Editing a nanobody against a bacterial DUF2190 protein

The target is a bacterial protein of the DUF2190 family, or possibly one domain of it. The site combines a long loop rich in acidic and hydrophobic residues, a loop near the N-terminus and parts of neighboring strands.

Target sequence: MANVPWQGKIIKANDDGTIYMKPGSAGGVESGMEFAVYSEGEDLIDPDTGLSLGSEEKKIGKIKVVQDIGDGKACKAIVISGSGFETGNLVRVK

Starting nanobody sequence: QVQLQESGGGLVQAGGSLRLSCAASGYTDFIKVMGWYRQAPGKEREFVAAITRSGSTVYADSVKGRFTISRDNAKNTVYLQMNSLKPEDTAVYYCAATVKLGELTTYWGQGTQVTVSS

The two are predicted to dock like this:
């Protein structure tokens, strides 16, 4: 089995540019790390097979981790570029 | 990894009803679509119903109007309400979940037997 890529999720995005995301240090996240953030469109289903065809994804910006929280379950980050961050957005290394 | 556990199968008379459940565990935050498939003896596995995170549904023609899929995202559980059951609905029913972590990957449960007697 190939390595499963790391992926996190935005918990809350504040108007002042602060972000809460998961995971934190328990998932290998350290202060100073930068991550890309993506929004998702609706899930697409192949009507013949019922299998997912995925969803449209759009890179909406980047964030930088500043603080571990919740005993490593989450972390606080700041927005370094982009806009439109929302709960549920995907967080990836690139 | 995602693990799926089906329940609710059994023996029922034609015209009866059953409700299947499938609970997901593991990396459930990134599940996109959950659904049900079935396989009768000597036949290929066939699609039954699927549901997205937002609640959009797709049904195979053979079950439309009789089966209803629903999803409890908080519990990572999908349900299949099967009404007006017919002997041709007899099969092992499998839960499936599609996850996006890099590539789309589909995980399958071990299945639950549904037997509809005439």

All structures and binding effects here come from computation, not experiment. Residues are numbered sequentially along each chain, without an antibody numbering scheme. Every edit is in the nanobody, and each variant is compared with the baseline, the best design so far.

1. In CDR2, Arg53 forms salt bridges with target Glu40 and Asp43 and a backbone hydrogen bond to Asp43. What does Arg53 to Gly do? Predicted affinity decreases sharply, and no reliable pose emerges. Glycine cannot pair with either acid, which probably removes an anchor.

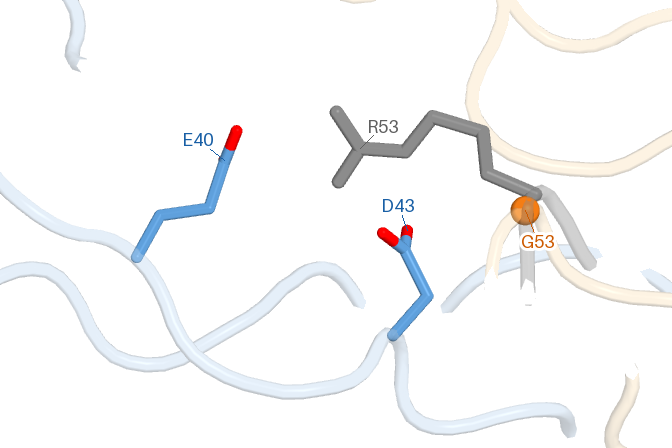
Arg53 to Gly beside target Glu40 and Asp43, with the old side chain gray, the new one orange and target residues blue. Throughout, dashed lines are the polar contacts of just the one model drawn; the text counts only contacts that most of the models share.

2. Gly102 in CDR3 just grazes target Pro5. How does Gly102 to Tyr fare? It is predicted to be harmful, and the binder's placement becomes uncertain. The loop, as it stands, may not accommodate the ring.

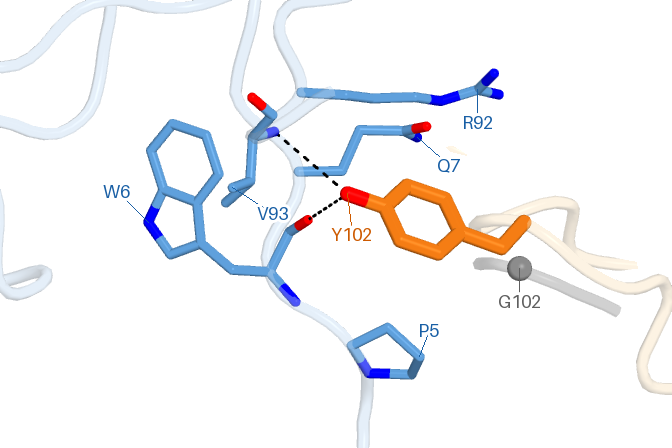
Gly102 to Tyr near target Pro5, Trp6, Gln7 and Arg92.

3. What follows from Tyr107 to Thr, at a CDR3 position with no lasting target contact? The variant is computed to be very unfavorable and has no dependable pose. Contacts do not explain this, though the ring might support the loop's shape.

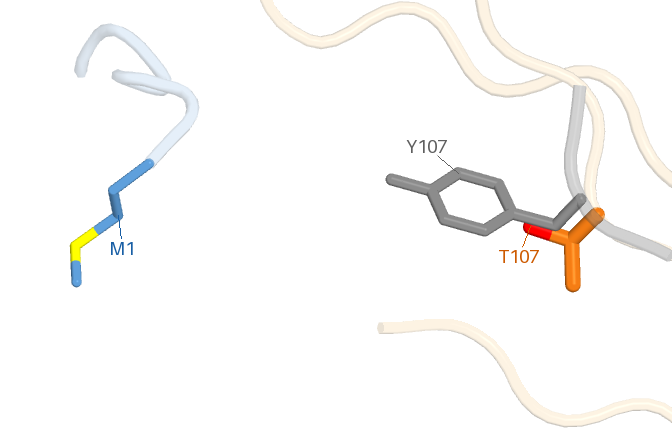
Tyr107 to Thr, shown with target Met1.

4. Thr52 rests against target Asp43 and Ile45. Lys100 makes a backbone hydrogen bond to target Gln7 and a salt bridge with Glu57, but lies near positive Arg92. What about Thr52 to Gly with Lys100 to His? Predicted affinity increases, and both edits enter the baseline. The new residues only brush their old partners. Binder Val33 and Arg53 gain packing on target Asp43, and Leu104 on Ser52, while binder Lys32 loses Asp43 and Gly54. Extra room or less charge repulsion could be responsible, but neither edit is tested alone.

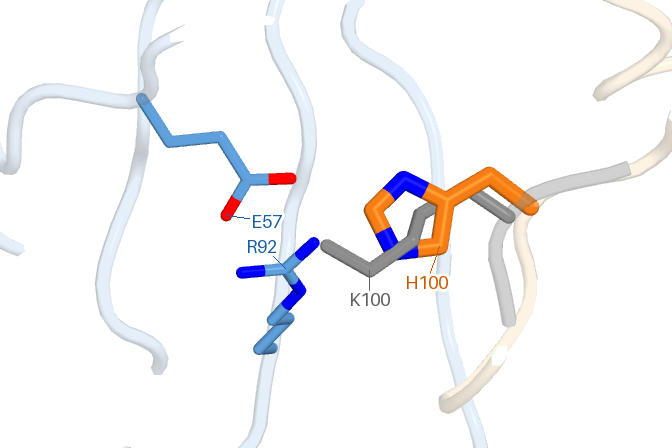
Lys100 to His beside target Glu57 and Arg92.

5. In CDR3, Thr98 packs against target Ser52, Leu101 covers target Val4 and Gln7, and Thr105 has no steady partner. How do Thr98 to Met, Leu101 to Gly and Thr105 to Gln work together? They are predicted to be helpful, and all three are kept. Met98 reaches target Leu51 as well as Ser52, while Gly101 and Gln105 skim the N-terminal loop. Binder His100 now hydrogen-bonds to target Ser52 and packs on Ser52 and Leu53, contacts with which binder Leu104 loses; binder Val33 also leaves Asp43. CDR3 seems to settle differently, with no single edit identifiable as the cause.

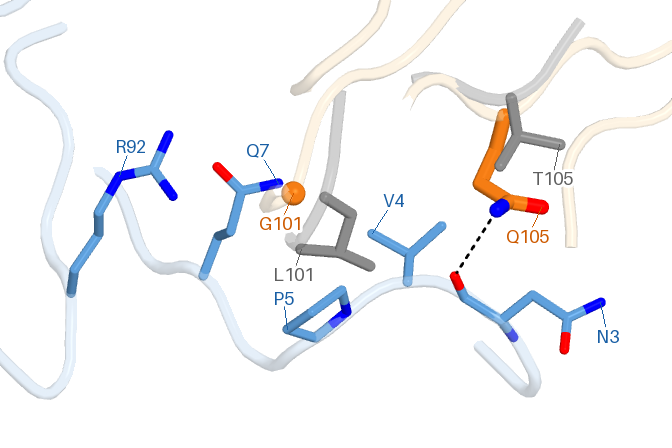
Leu101 to Gly and Thr105 to Gln near target Asn3, Val4, Pro5 and Gln7.

6. Tyr27 and Tyr107 lightly touch target Gln7 and Val4, respectively, and Leu104 lies against target Leu51. What comes of Tyr27 to Arg, Leu104 to Asn and Tyr107 to Glu? The computed result scores far below the baseline. Arg27 and Asn104 find no steady partners, Glu107 grazes target Met1, and binder Phe30 loses target Gly8, Lys9 and Leu90. Trading three hydrophobic side chains for polar ones may unsettle both CDR1 and CDR3.

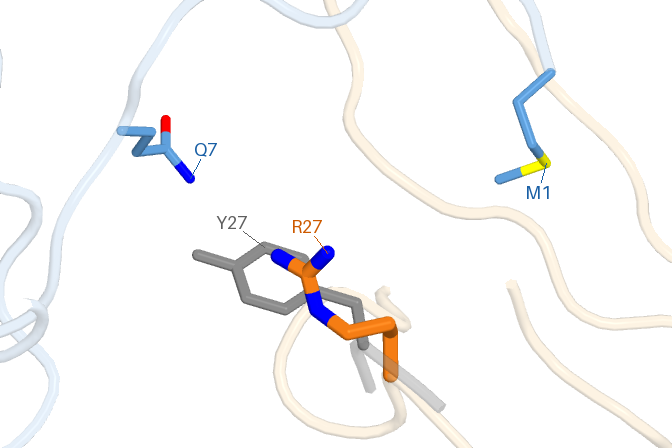
Tyr27 to Arg near target Met1 and Gln7.

7. In CDR1, Phe30 sits against target Gln7, Gly8, Lys9 and Leu90, and Val33 against target Ile45 and Ser52. What is the effect of Phe30 to Met plus Val33 to Thr? The pair is predicted to be very harmful, leaving no trustworthy pose. Losing a flat ring or placing a hydroxyl beside target Ile45 could each spoil the packing.

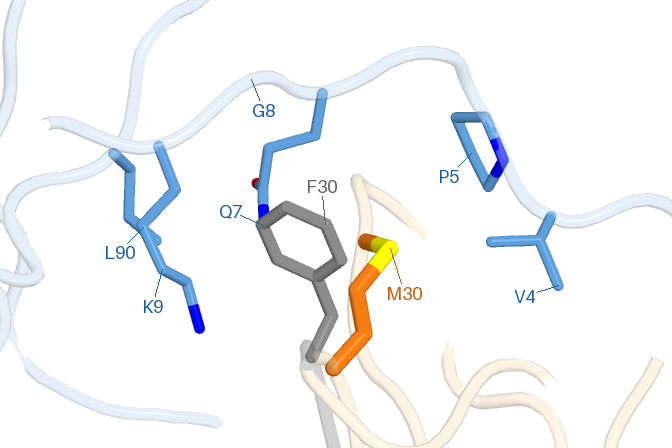
Phe30 to Met among target Gln7, Gly8, Lys9 and Leu90.

8. Gly52 is in slight contact with target Asp43 and Ile45, and Gln105 with target Asn3. Where do Gly52 to Leu and Gln105 to Leu lead? Predicted affinity decreases steeply, and the model cannot place the binder with confidence. Leucine may crowd the target loop at binder position 52, although the other edit could contribute.

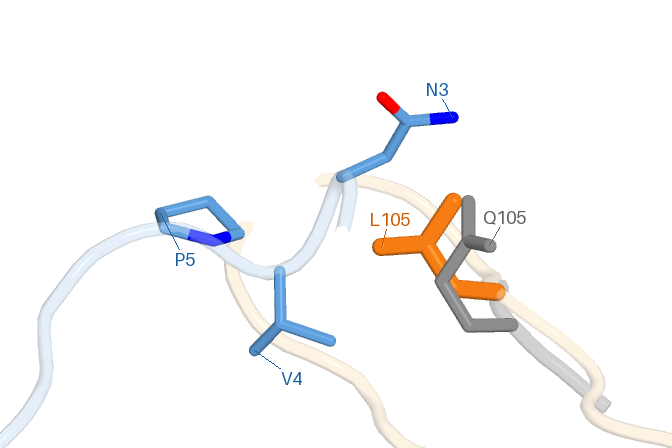
Gln105 to Leu near target Asn3, Val4 and Pro5.

9. Lys32 pairs with target Glu40 and hydrogen-bonds to Ser55. His100 bonds to target Gln7, Ser52 and Gly54 and packs along Ser52 to Gly54, while Gln105 brushes target Asn3. How do Lys32 to His, His100 to Asn and Gln105 to Lys compare? They are computed to be strongly unfavorable. His32 hydrogen-bonds to target Glu40 and Asp43 without a salt bridge, Asn100 retains only the backbone bond to Gln7, and Lys105 has no steady contact. The lost charge pair and loop contacts are plausible causes.

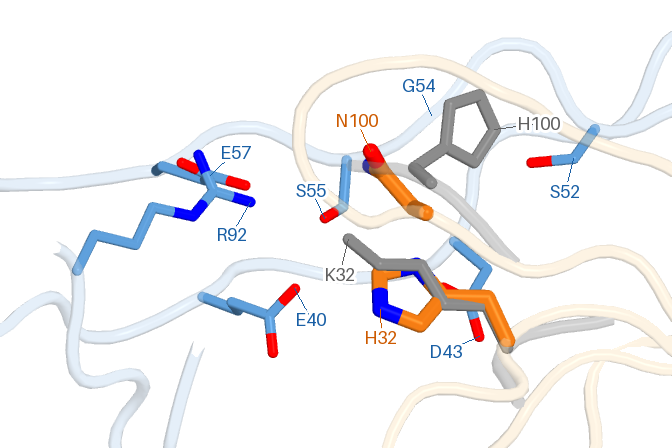
His100 to Asn and Lys32 to His, with target Glu40, Asp43, Ser52, Gly54 and Ser55.

10. Val99 packs against target Val4, and Gln105 lightly meets target Asn3. What happens with Val99 to Ala and Gln105 to Lys? The variant scores below the baseline in the prediction. Neither new residue holds a contact, suggesting a looser fit against the N-terminal loop.

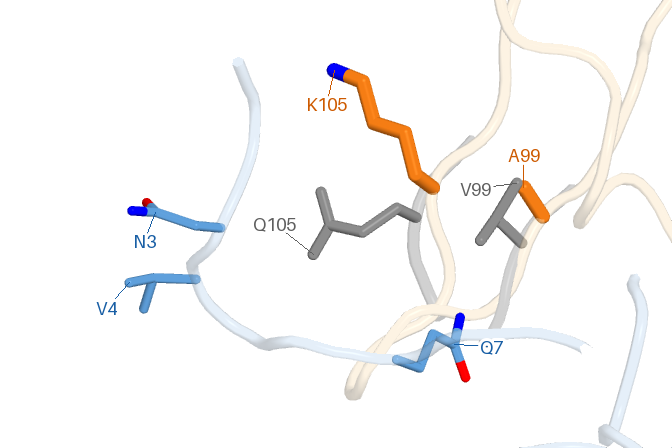
Gln105 to Lys and Val99 to Ala near target Asn3, Val4 and Gln7.

11. Tyr27 makes only glancing contact with target Gln7. How does Tyr27 to Val turn out? It is predicted to be very harmful, with no reliable pose. So light a contact hardly explains this; the ring may instead help shape CDR1.

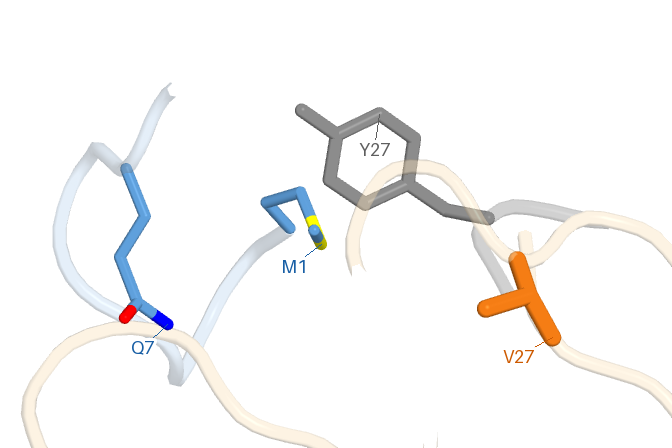
Tyr27 to Val laid onto the earlier design's pose, near target Met1 and Gln7.

12. Met98 lies on target Leu51 and Ser52, Gly101 skims target Val4 and Pro5, and Gln105 skims Asn3. What do Met98 to Ile, Gly101 to Leu and Gln105 to Thr bring? Predicted affinity decreases greatly, and the pose is uncertain. The variant restores two starting residues and puts a branched side chain at position 98, perhaps undoing the CDR3 arrangement of variant 5.

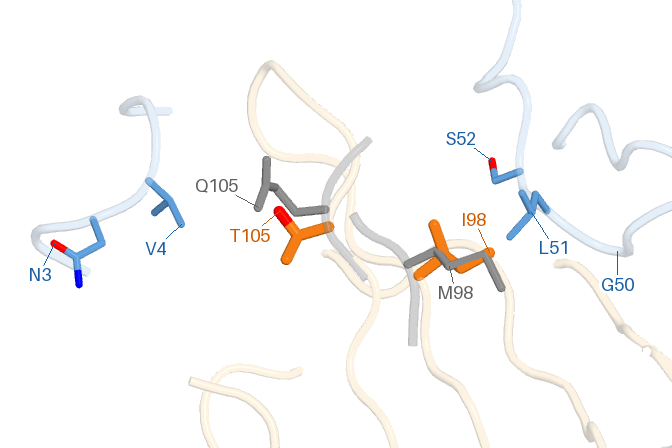
Met98 to Ile and Gln105 to Thr, with target Asn3, Val4, Leu51 and Ser52.

13. His100 bonds to target Gln7 through its backbone, and both hydrogen-bonds and packs along target Ser52 to Gly54. What does His100 to Leu do alone? It is computed to be highly unfavorable. Leu100 keeps only the packing on Gly54, and binder Leu104 loses target Leu51. Similar bulk is apparently insufficient without the ring's polar nitrogens.

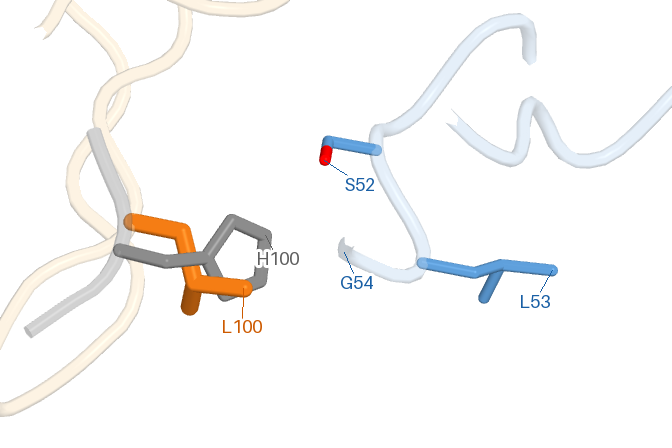
His100 to Leu beside target Ser52, Leu53 and Gly54.

14. Lys32 engages target Glu40 and Ser55, and Met98 covers target Leu51 and Ser52. How does the pairing of Lys32 to Arg and Met98 to Asp fare? Its predicted binding scores far below the baseline. Arg32 keeps Glu40 but loses Ser55 and approaches target Arg92. Asp98 bonds to the Ser52 backbone but gives up Leu51, and binder His100 loses some of its hold on Ser52. Charge repulsion and lost hydrophobic packing may both matter.

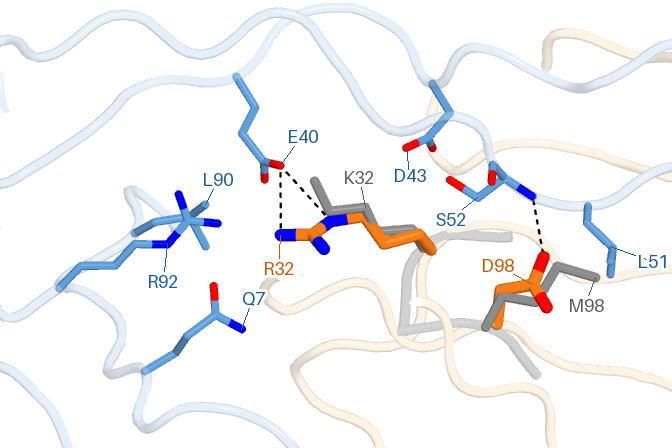
Lys32 to Arg and Met98 to Asp, with target Glu40, Leu51, Ser52 and Arg92.

15. Asp29 has a salt bridge with target Lys22 and a backbone hydrogen bond to Lys9, while Arg53 pairs with target Glu40 and Asp43. What results from Asp29 to Tyr with Arg53 to His? Predicted affinity decreases markedly. The backbone bonds survive, Tyr29 packs on Lys22 and binder Ser54 gains bonds to Asp43, but these apparently cannot replace the salt bridges lost at both positions.

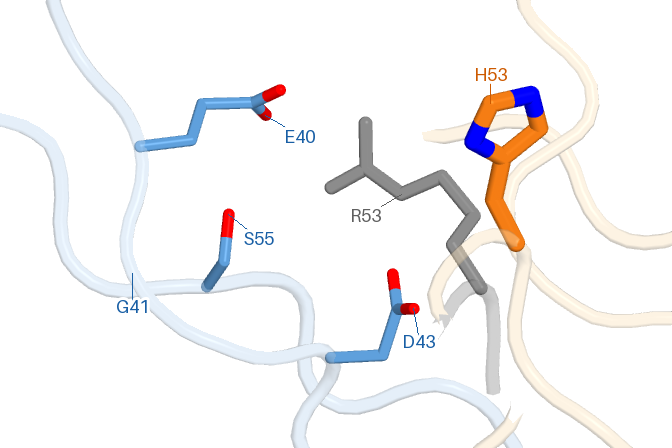
Arg53 to His near target Glu40, Asp43 and Ser55.

16. Gly102 has no steady target contact in the present baseline. What does Gly102 to Tyr do here? It is predicted to be helpful and joins the baseline. Tyr102 packs against target Asn3 and Pro5 and forms a backbone-to-backbone hydrogen bond with Asn3. The same edit was unfavorable in variant 2, so the intervening edits, perhaps the neighboring Gly101, probably let the ring find this place.

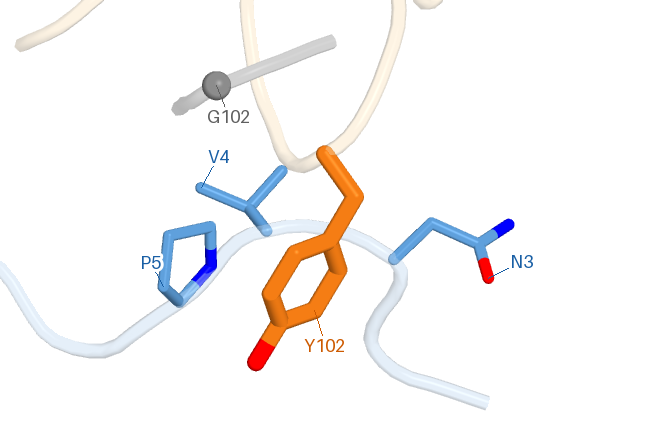
Gly102 to Tyr beside target Asn3, Val4 and Pro5.

17. Val58 in CDR2 nestles against target Ile45 and Pro47. What is the outcome of Val58 to Leu? The edit is computed to be very unfavorable. Leu58 touches the same partners, but binder Ala50 loses target Gly50, while binder Val33 gains Asp43. The longer side chain may nudge the target loop out of place, though these small changes hardly account for so large a drop.

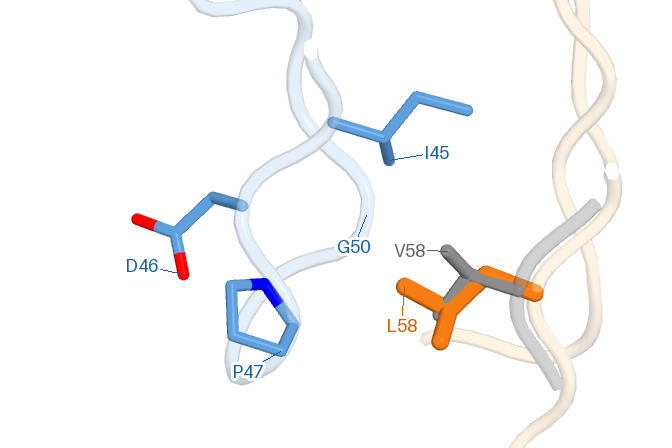
Val58 to Leu near target Ile45, Asp46, Pro47 and Gly50.

18. His100 hydrogen-bonds to target Ser52 and Gly54 and packs along Ser52, Leu53 and Gly54. What about His100 to Arg? It is predicted to be strongly harmful. Arg100 makes a backbone bond to target Gln7 but abandons the long loop and sits near target Arg92. Binder Tyr27, Arg53 and Tyr102 also lose packing. Repulsion probably compounds the loss of histidine's fit.

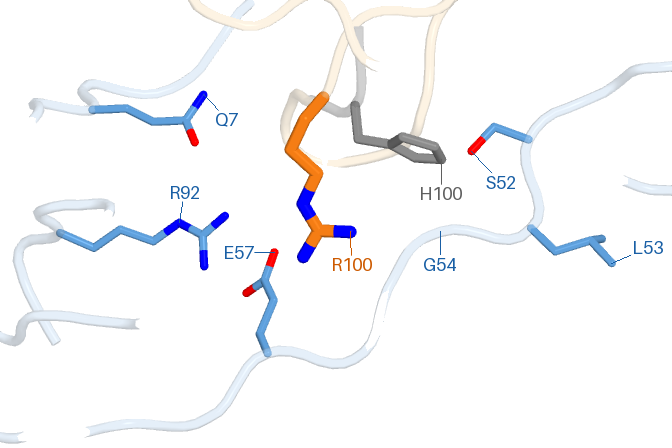
His100 to Arg, with target Gln7, Ser52, Leu53, Gly54 and Arg92.

The best design is variant 16, which carries Thr52 to Gly, Thr98 to Met, Lys100 to His, Leu101 to Gly, Gly102 to Tyr and Thr105 to Gln. Its predicted binding is far better than the starting design's, and its interface is modelled with confidence.

Final nanobody sequence: QVQLQESGGGLVQAGGSLRLSCAASGYTDFIKVMGWYRQAPGKEREFVAAIGRSGSTVYADSVKGRFTISRDNAKNTVYLQMNSLKPEDTAVYYCAAMVHGYELQTYWGQGTQVTVSS

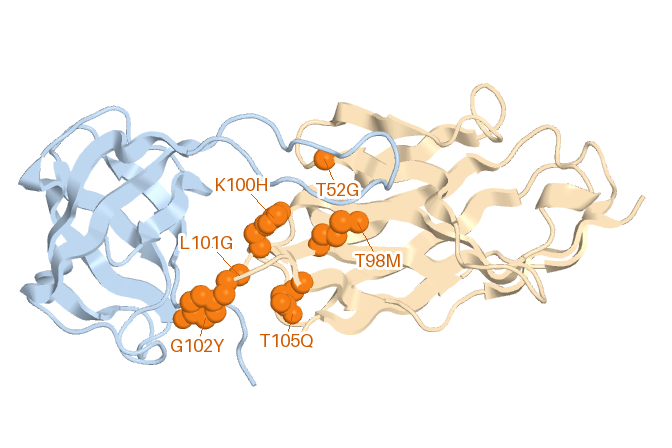
The whole final complex, with the target pale blue, the binder pale orange and side chains that differ from the start as orange spheres.

The predictions favor a binder that grips the target's long loop with both charges and close packing. Binder Arg53 and Lys32 supply positive charge for target Glu40, with Arg53 also meeting Asp43, and binder Asp29 complements target Lys22. Compact valines at binder positions 33 and 58 suit target Ile45, while framework Tyr37 and Phe47, never edited, hold the turn at target Thr49 and Gly50. Hydrophobic Met98 and Leu104 cover target Leu51, and histidine at binder position 100 offers both a ring and hydrogen bonds to target Ser52 through Gly54.

Toward the target's N-terminus, the predictions favor aromatic rings: binder Phe30 on target Gln7 to Lys9 and Leu90, and Tyr102 on Asn3 and Pro5, the latter only in the edited background that includes Gly52 and Gly101. Preferences drawn from combined edits are less certain than those from single ones. The predictions argue against removing the salt bridges, placing positive charge near target Arg92, enlarging binder position 58 and probably 52, or replacing binder Tyr27 and Tyr107 merely because they touch the target so little.